Side-chain substitutions in a minibinder against a putative adenylate kinase

The target was a putative adenylate kinase from a Candidatus Bathyarchaeota archaeon: MARKCIVISGCPGTGKTVVARKLSDILKLDYINLSELVLIEKLYRGYDVERGTYVVDLRKLYQKIREIIKVSSGIIIDSHYGDIIPSKYVKKIIVLRLHPIELKRRLMERGWGVEKIRENVEAELINLCTLNALDRHKGRVYEINVTGKSVDEVVREALNIVNNKVKPKEYVDWLSMLSRSDFTSLFQF

The starting design was a minibinder of 63 residues: MTEEEKKEVLRRIAEDLAERQGGDDREVILRNFERIFERGNVRDLIRYLAPVHRERDYEHVRR

Predicted complex (target, then binder):
Amino acid sequence: MARKCIVISGCPGTGKTVVARKLSDILKLDYINLSELVLIEKLYRGYDVERGTYVVDLRKLYQKIREIIKVSSGIIIDSHYGDIIPSKYVKKIIVLRLHPIELKRRLMERGWGVEKIRENVEAELINLCTLNALDRHKGRVYEINVTGKSVDEVVREALNIVNNKVKPKEYVDWLSMLSRSDFTSLFQF
Amino acid sequence: MTEEEKKEVLRRIAEDLAERQGGDDREVILRNFERIFERGNVRDLIRYLAPVHRERDYEHVRR
């Protein structure tokens, strides 16, 4: 069975959408933003007023993804929770990693509230997207540390991964890389 | 950073996660974290926290 999905994952603010769209254009593959798919196709079972978000219906989502895969030659999936795509469809999952101080800066520039920024910085610090990907797609998980790189550099690295020119290697570990002063700065708002 | 300093950063993250959950879950998260903190290492603590965080995120999509 052919694995047709390449998943671009990572925390909000890591540049997933720009990278995924450029990659899909270059590779001539279909582009899917998973959150947009859920909203447009109404793949939810309710609305959480407290969080201001729709609650995903995984059964509807999996059925819809199955339908799309049947008629596609290949798909780039853009989502910070793209690890939920069943492993039988995933060729590779590429997790974009960004230095937490730069992530914080980008989310602040977006005008996000302090608590939402803190939640995402903490997710990056504990390698959440990578750990979620490894739980389901072990052997197919790649990272790109996007810190200090242009979009074109990141796309080039993603292409090398897609074209089997790179093997999985040691994953980014921010807790081992950051100084005590970095952590102090990180949690000041 | 030292191993102990990393564990303290993870404690702060655990406290933030517990506060976001609220209610009865707050105490359960903190009790389980401290049990692991006592005898575990950084990796063990991260392996505990990641599923707690995941359950809050994957069910929600925003406009």

The site had three parts. Binder helix 1 lay against target E122, L125, L175, F183 and F187. Helix 3 crossed target E119, A123, I126, L128 and N132, and the binder's C-terminal tail ran beside the target strand from T53 to V56. Every structure described here, and every gain, loss or lack of change in affinity, was estimated by computation rather than measured.

The starting design served as the current lead for the first mutant, R63Q. The binder's terminal arginine had rested against target L39. The substitution was expected to leave affinity about the same, and it was not kept. The glutamine only grazed target W112, suggesting that the L39 contact had contributed little.

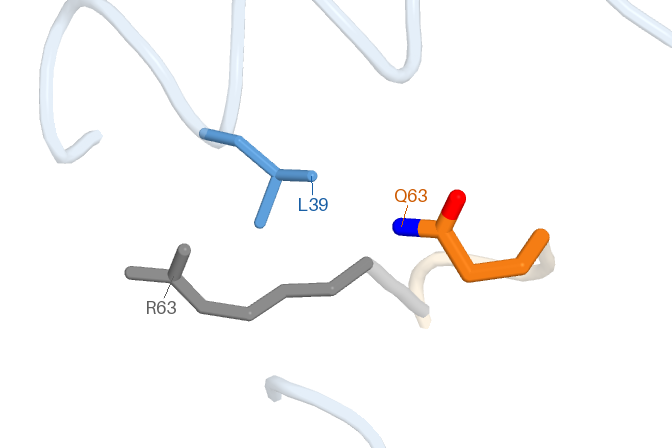
R63Q near target L39, with the old binder laid onto the new pose, the old side chain in gray, the new one in orange and the target residue in blue. The close-ups each come from a single predicted structure, whose polar contacts are dashed; some don't hold up in repeat predictions, and the text doesn't count them.

E59D shortened a tail residue whose backbone had been hydrogen-bonded to that of target V56. No appreciable change in affinity was predicted. The aspartate lost that bond and merely brushed target T53 and H80, so this pairing with the strand appeared dispensable.

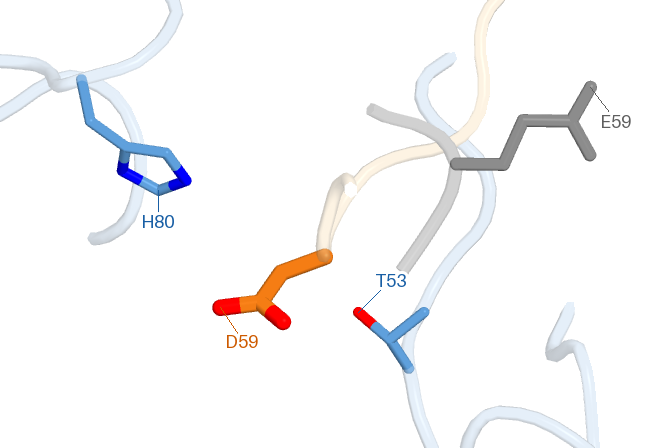
E59D with target T53 and H80, the old binder overlaid on the new pose.

In helix 1, I13A replaced an isoleucine that had packed against target E122 and L125. This mutant was expected to reduce affinity. Alanine still reached E122 but no longer packed against L125, and a new salt bridge between binder D16 and target R118 did not compensate. A methyl group was probably too small to cover the nonpolar surface that isoleucine had buried.

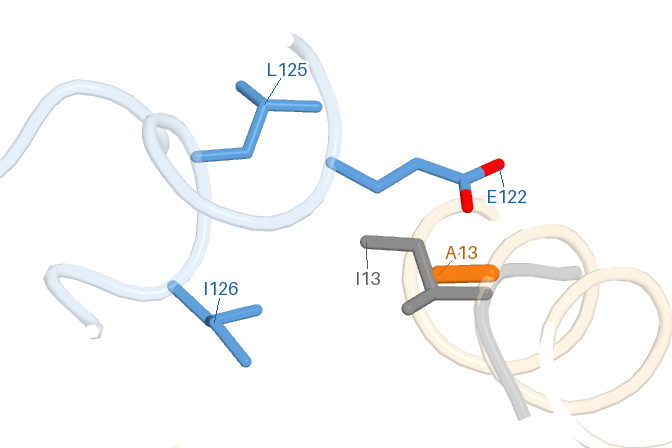
I13A beside target E122, L125 and I126.

I13P put proline in place of the same isoleucine, the partner of target E122 and L125. A large reduction in affinity was expected. Like alanine, proline retained only the packing with E122. The salt bridge from binder R20 to target E115 also disappeared, as did the backbone bond from binder E59 to target V56. Proline lacks the amide hydrogen needed for helical hydrogen bonding, so it likely added a distorted helix to the lost packing.

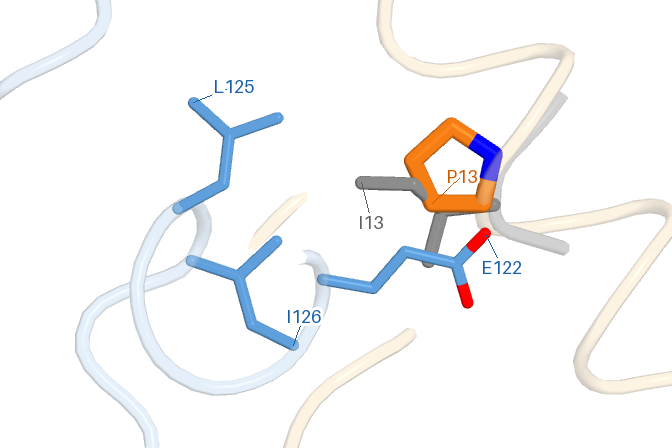
I13P beside target E122, L125 and I126.

H60R changed a tail histidine that had hydrogen-bonded to target D48 and lain against D48, R51 and T53. Predicted affinity stayed about level. The arginine formed a salt bridge with D48 and touched target V55, but it also approached the positive charge of R51. Attraction and repulsion may have roughly cancelled.

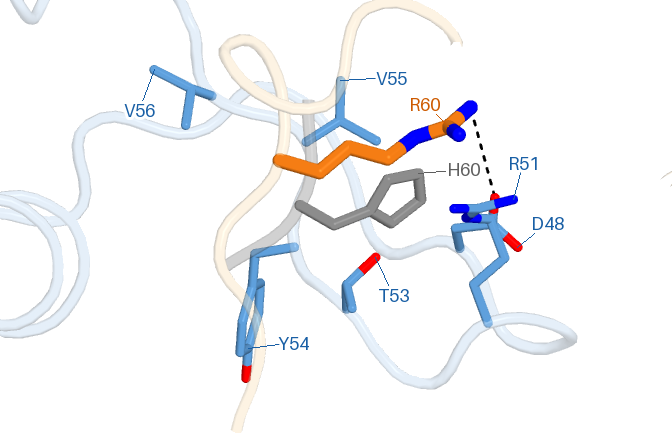
H60R with target D48, R51 and the strand from T53 to V56.

L49W enlarged a helix 3 leucine that had made only glancing contact with target I126. The substitution was expected to reduce affinity sharply. Tryptophan engaged I126 no more than leucine had, and binder R20 lost its salt bridge to target E115. These contacts did not explain so large an effect; the bulky ring may have disturbed the binder's own packing.

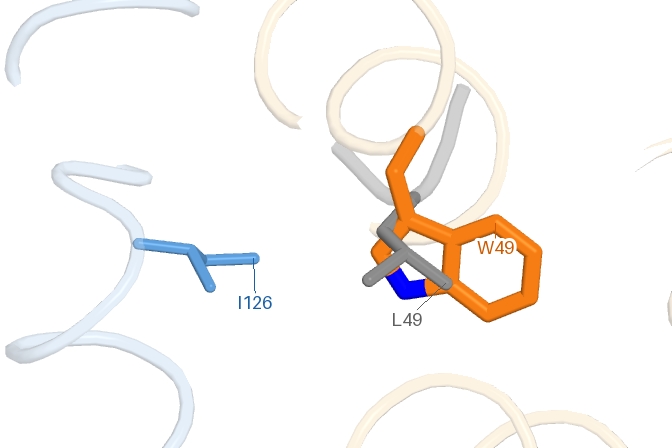
L49W next to target I126.

D16N removed a negative charge from helix 1, where the aspartate had pressed against the likewise negative target E122. The expected effect on affinity was neutral. Asparagine kept the packing and hydrogen-bonded to E122, while binder R12 no longer sat close to target R118. However, binder R20 lost its bridge to target E115, and any benefit from easing the repulsions was apparently small or offset.

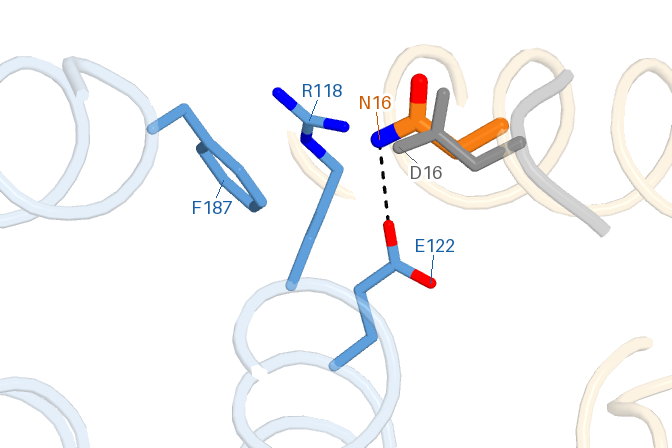
D16N among target R118, E122 and F187.

R62E reversed the charge of a tail arginine that had been close to the positive target K116. Affinity was expected to remain much as before. The glutamate made only light contact with target T53, and the bridge between binder R20 and target E115 was again absent. Charge at this tail position seemed to matter little.

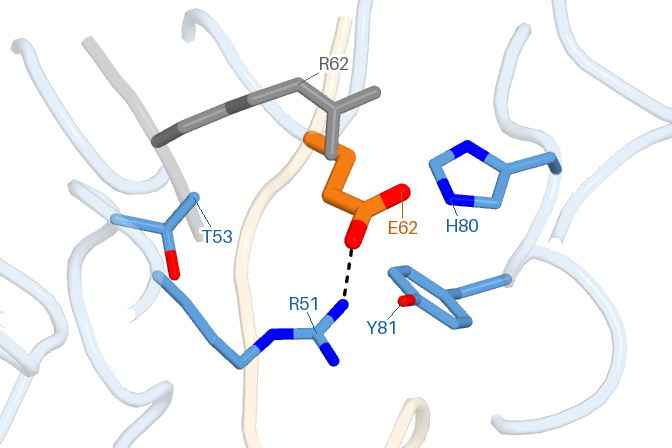
R62E with target R51, T53, H80 and Y81, the old binder superimposed on the new pose.

V61P replaced a valine that had nestled against target S35, V56 and Y81 and shared a backbone hydrogen bond with target Y54. The prediction was for essentially unchanged affinity. Proline gave up those interactions and just skimmed target G52 and T53, and binder R20 again parted from target E115. The tail probably tolerated proline because it had no helix to break and contributed little through any one contact.

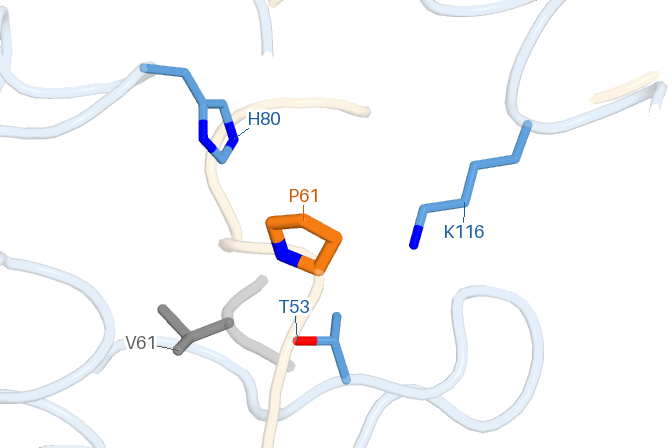
V61P with target T53, H80 and K116, the old binder laid over the new pose.

D57Y, still made on the starting design, replaced a helix 3 aspartate that had sat near the negative target E119. It was expected to enhance affinity, and the mutant became the current lead. Tyrosine fitted against target H80, E119, N120, A123 and L128 and hydrogen-bonded to N120. Binder H53 also gained packing with target E119 and E122, although binder E59 lost its backbone bond to target V56. The likely benefit was that a repelling charge had given way to a ring able to bury surface while still satisfying a polar neighbor.

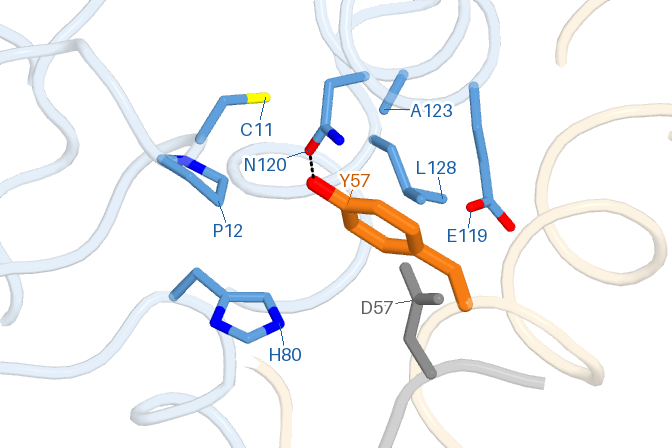
D57Y surrounded by target residues including H80, E119, N120, A123 and L128.

On that background, R12W replaced a helix 1 arginine that had touched target F187 and lain near the positive target R118. Little difference in affinity was expected, and R12 was retained. Tryptophan contacted target F183 as well as F187, and binder M1 engaged target L178. Meanwhile binder V9 lost target L175 and binder R20 lost target E115, so the larger ring seemed to trade contacts without a net gain.

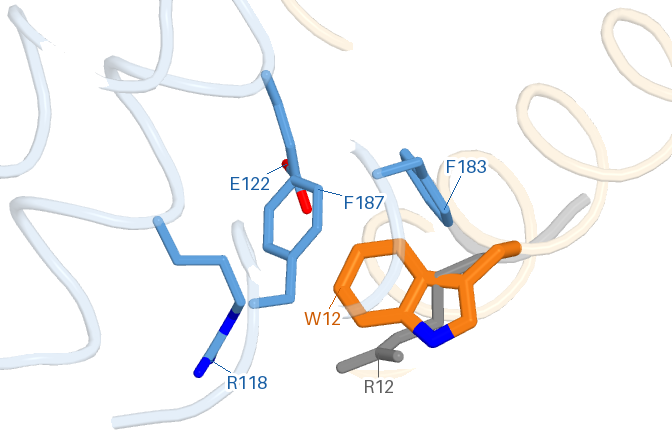
R12W with target R118, E122, F183 and F187.

K6Y altered a helix 1 lysine that had lain along target L175 and S176 and hydrogen-bonded to S176. This was expected to reduce affinity greatly. Tyrosine made contacts of its own, packing against target L125, W174 and L175 and bonding to the L125 backbone. But binder V9 and L10 both came away from L175, and binder M1 from target R180. The ring probably made room for itself at the expense of how the rest of the helix was seated.

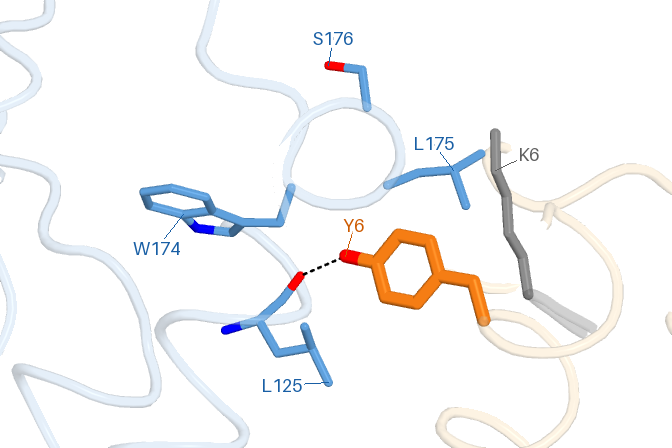
K6Y with target L125, W174, L175 and S176.

R35E reversed a charge in helix 2, where the arginine had made no lasting contact with the target. An enhancement of affinity was expected, making D57Y+R35E the current lead. The glutamate had no stable target partner either. Elsewhere, binder M1 exchanged target F183 for L178, binder R12 reached F183, and the backbone of binder R62 bonded to target R45. Direct contacts could not explain the result, which may have reflected a better charge balance in this arginine-rich binder.

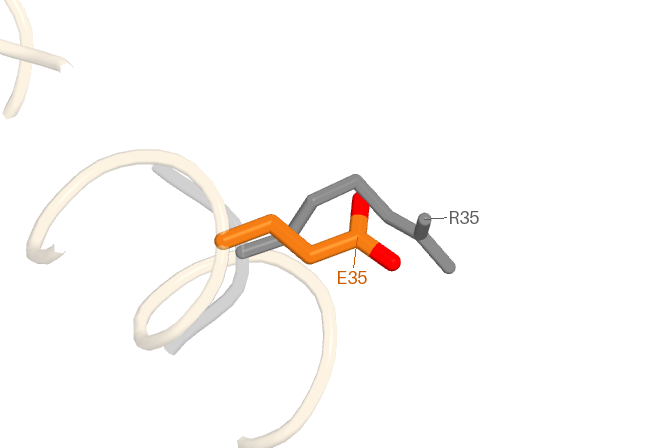
R35E, with no target residue near enough to be drawn.

Y58R replaced a helix 3 tyrosine that, in the current lead, packed against target Y81, D83 and I84 and hydrogen-bonded to target D83, N132 and the H80 backbone. The mutant was expected to reduce affinity. Arginine found no consistent partner, even with the acidic D83 available. Binder R54 switched its salt bridge from D83 to target D135, and binder H60 lost its backbone bond to target V56. This part of the site apparently suited a rigid ring with a hydroxyl better than a flexible cation.

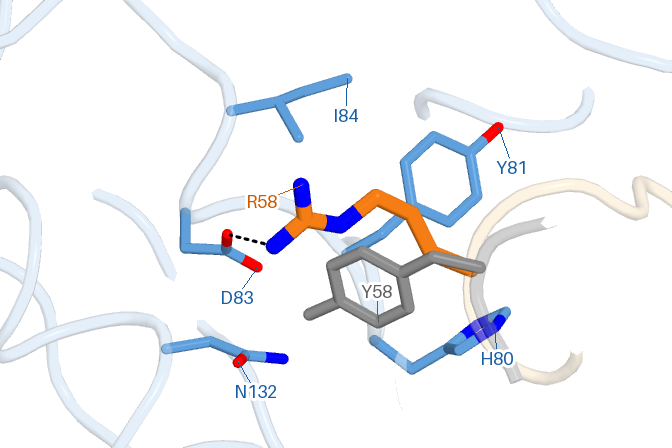
Y58R with target H80, Y81, D83, I84 and N132.

E5S shortened a helix 1 glutamate that had lain against target R180 and formed a salt bridge with it. Affinity was predicted to hold roughly steady, so the current lead stood. Serine scarcely reached R180, and binder M1 replaced binder R12 against target F183. The salt bridge was probably worth little, as is common when water competes for both charges.

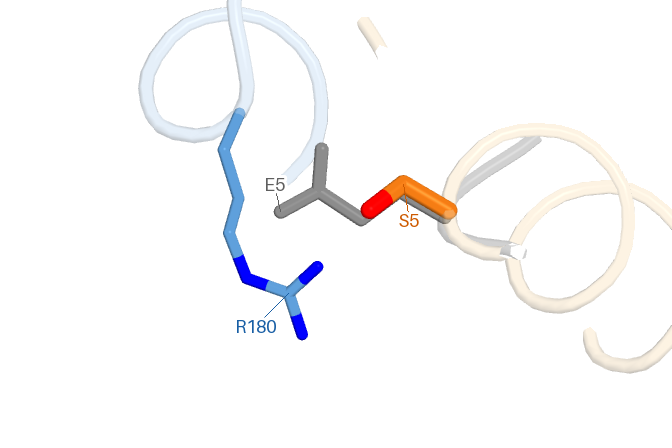
E5S beside target R180.

The best design overall was D57Y+R35E, which had a confidently modelled interface and was expected to enhance affinity over the start: MTEEEKKEVLRRIAEDLAERQGGDDREVILRNFEEIFERGNVRDLIRYLAPVHRERYYEHVRR

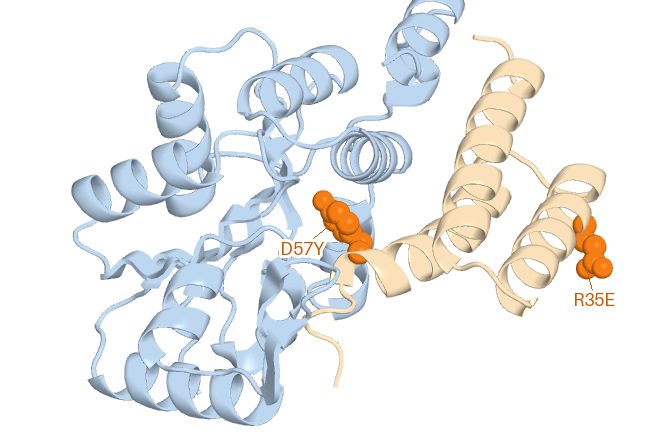
The final complex, with the target in pale blue, the binder in pale orange and the substituted side chains E35 and Y57 as orange spheres.

Taken together, the predictions favored an interface carried by binder helices 1 and 3. In helix 3 they favored aromatic side chains able to hydrogen-bond: Y57 toward target H80, E119 and N120, and Y58 toward target D83, I84 and N132. In helix 1 they favored a sizeable aliphatic residue at position 13 against target L125, and lysine over tyrosine at position 6, leaving binder V9 and L10 seated on target L175. Away from the interface, glutamate was preferred to arginine at position 35. Binder positions 5, 12, 16 and 59 to 63 accepted the substitutions tried without clear gain or loss. The choices to avoid, on these predictions, were alanine or proline at 13, a bulky ring at 6 or 49, an acid at 57 beside target E119, and arginine in place of the ring at 58.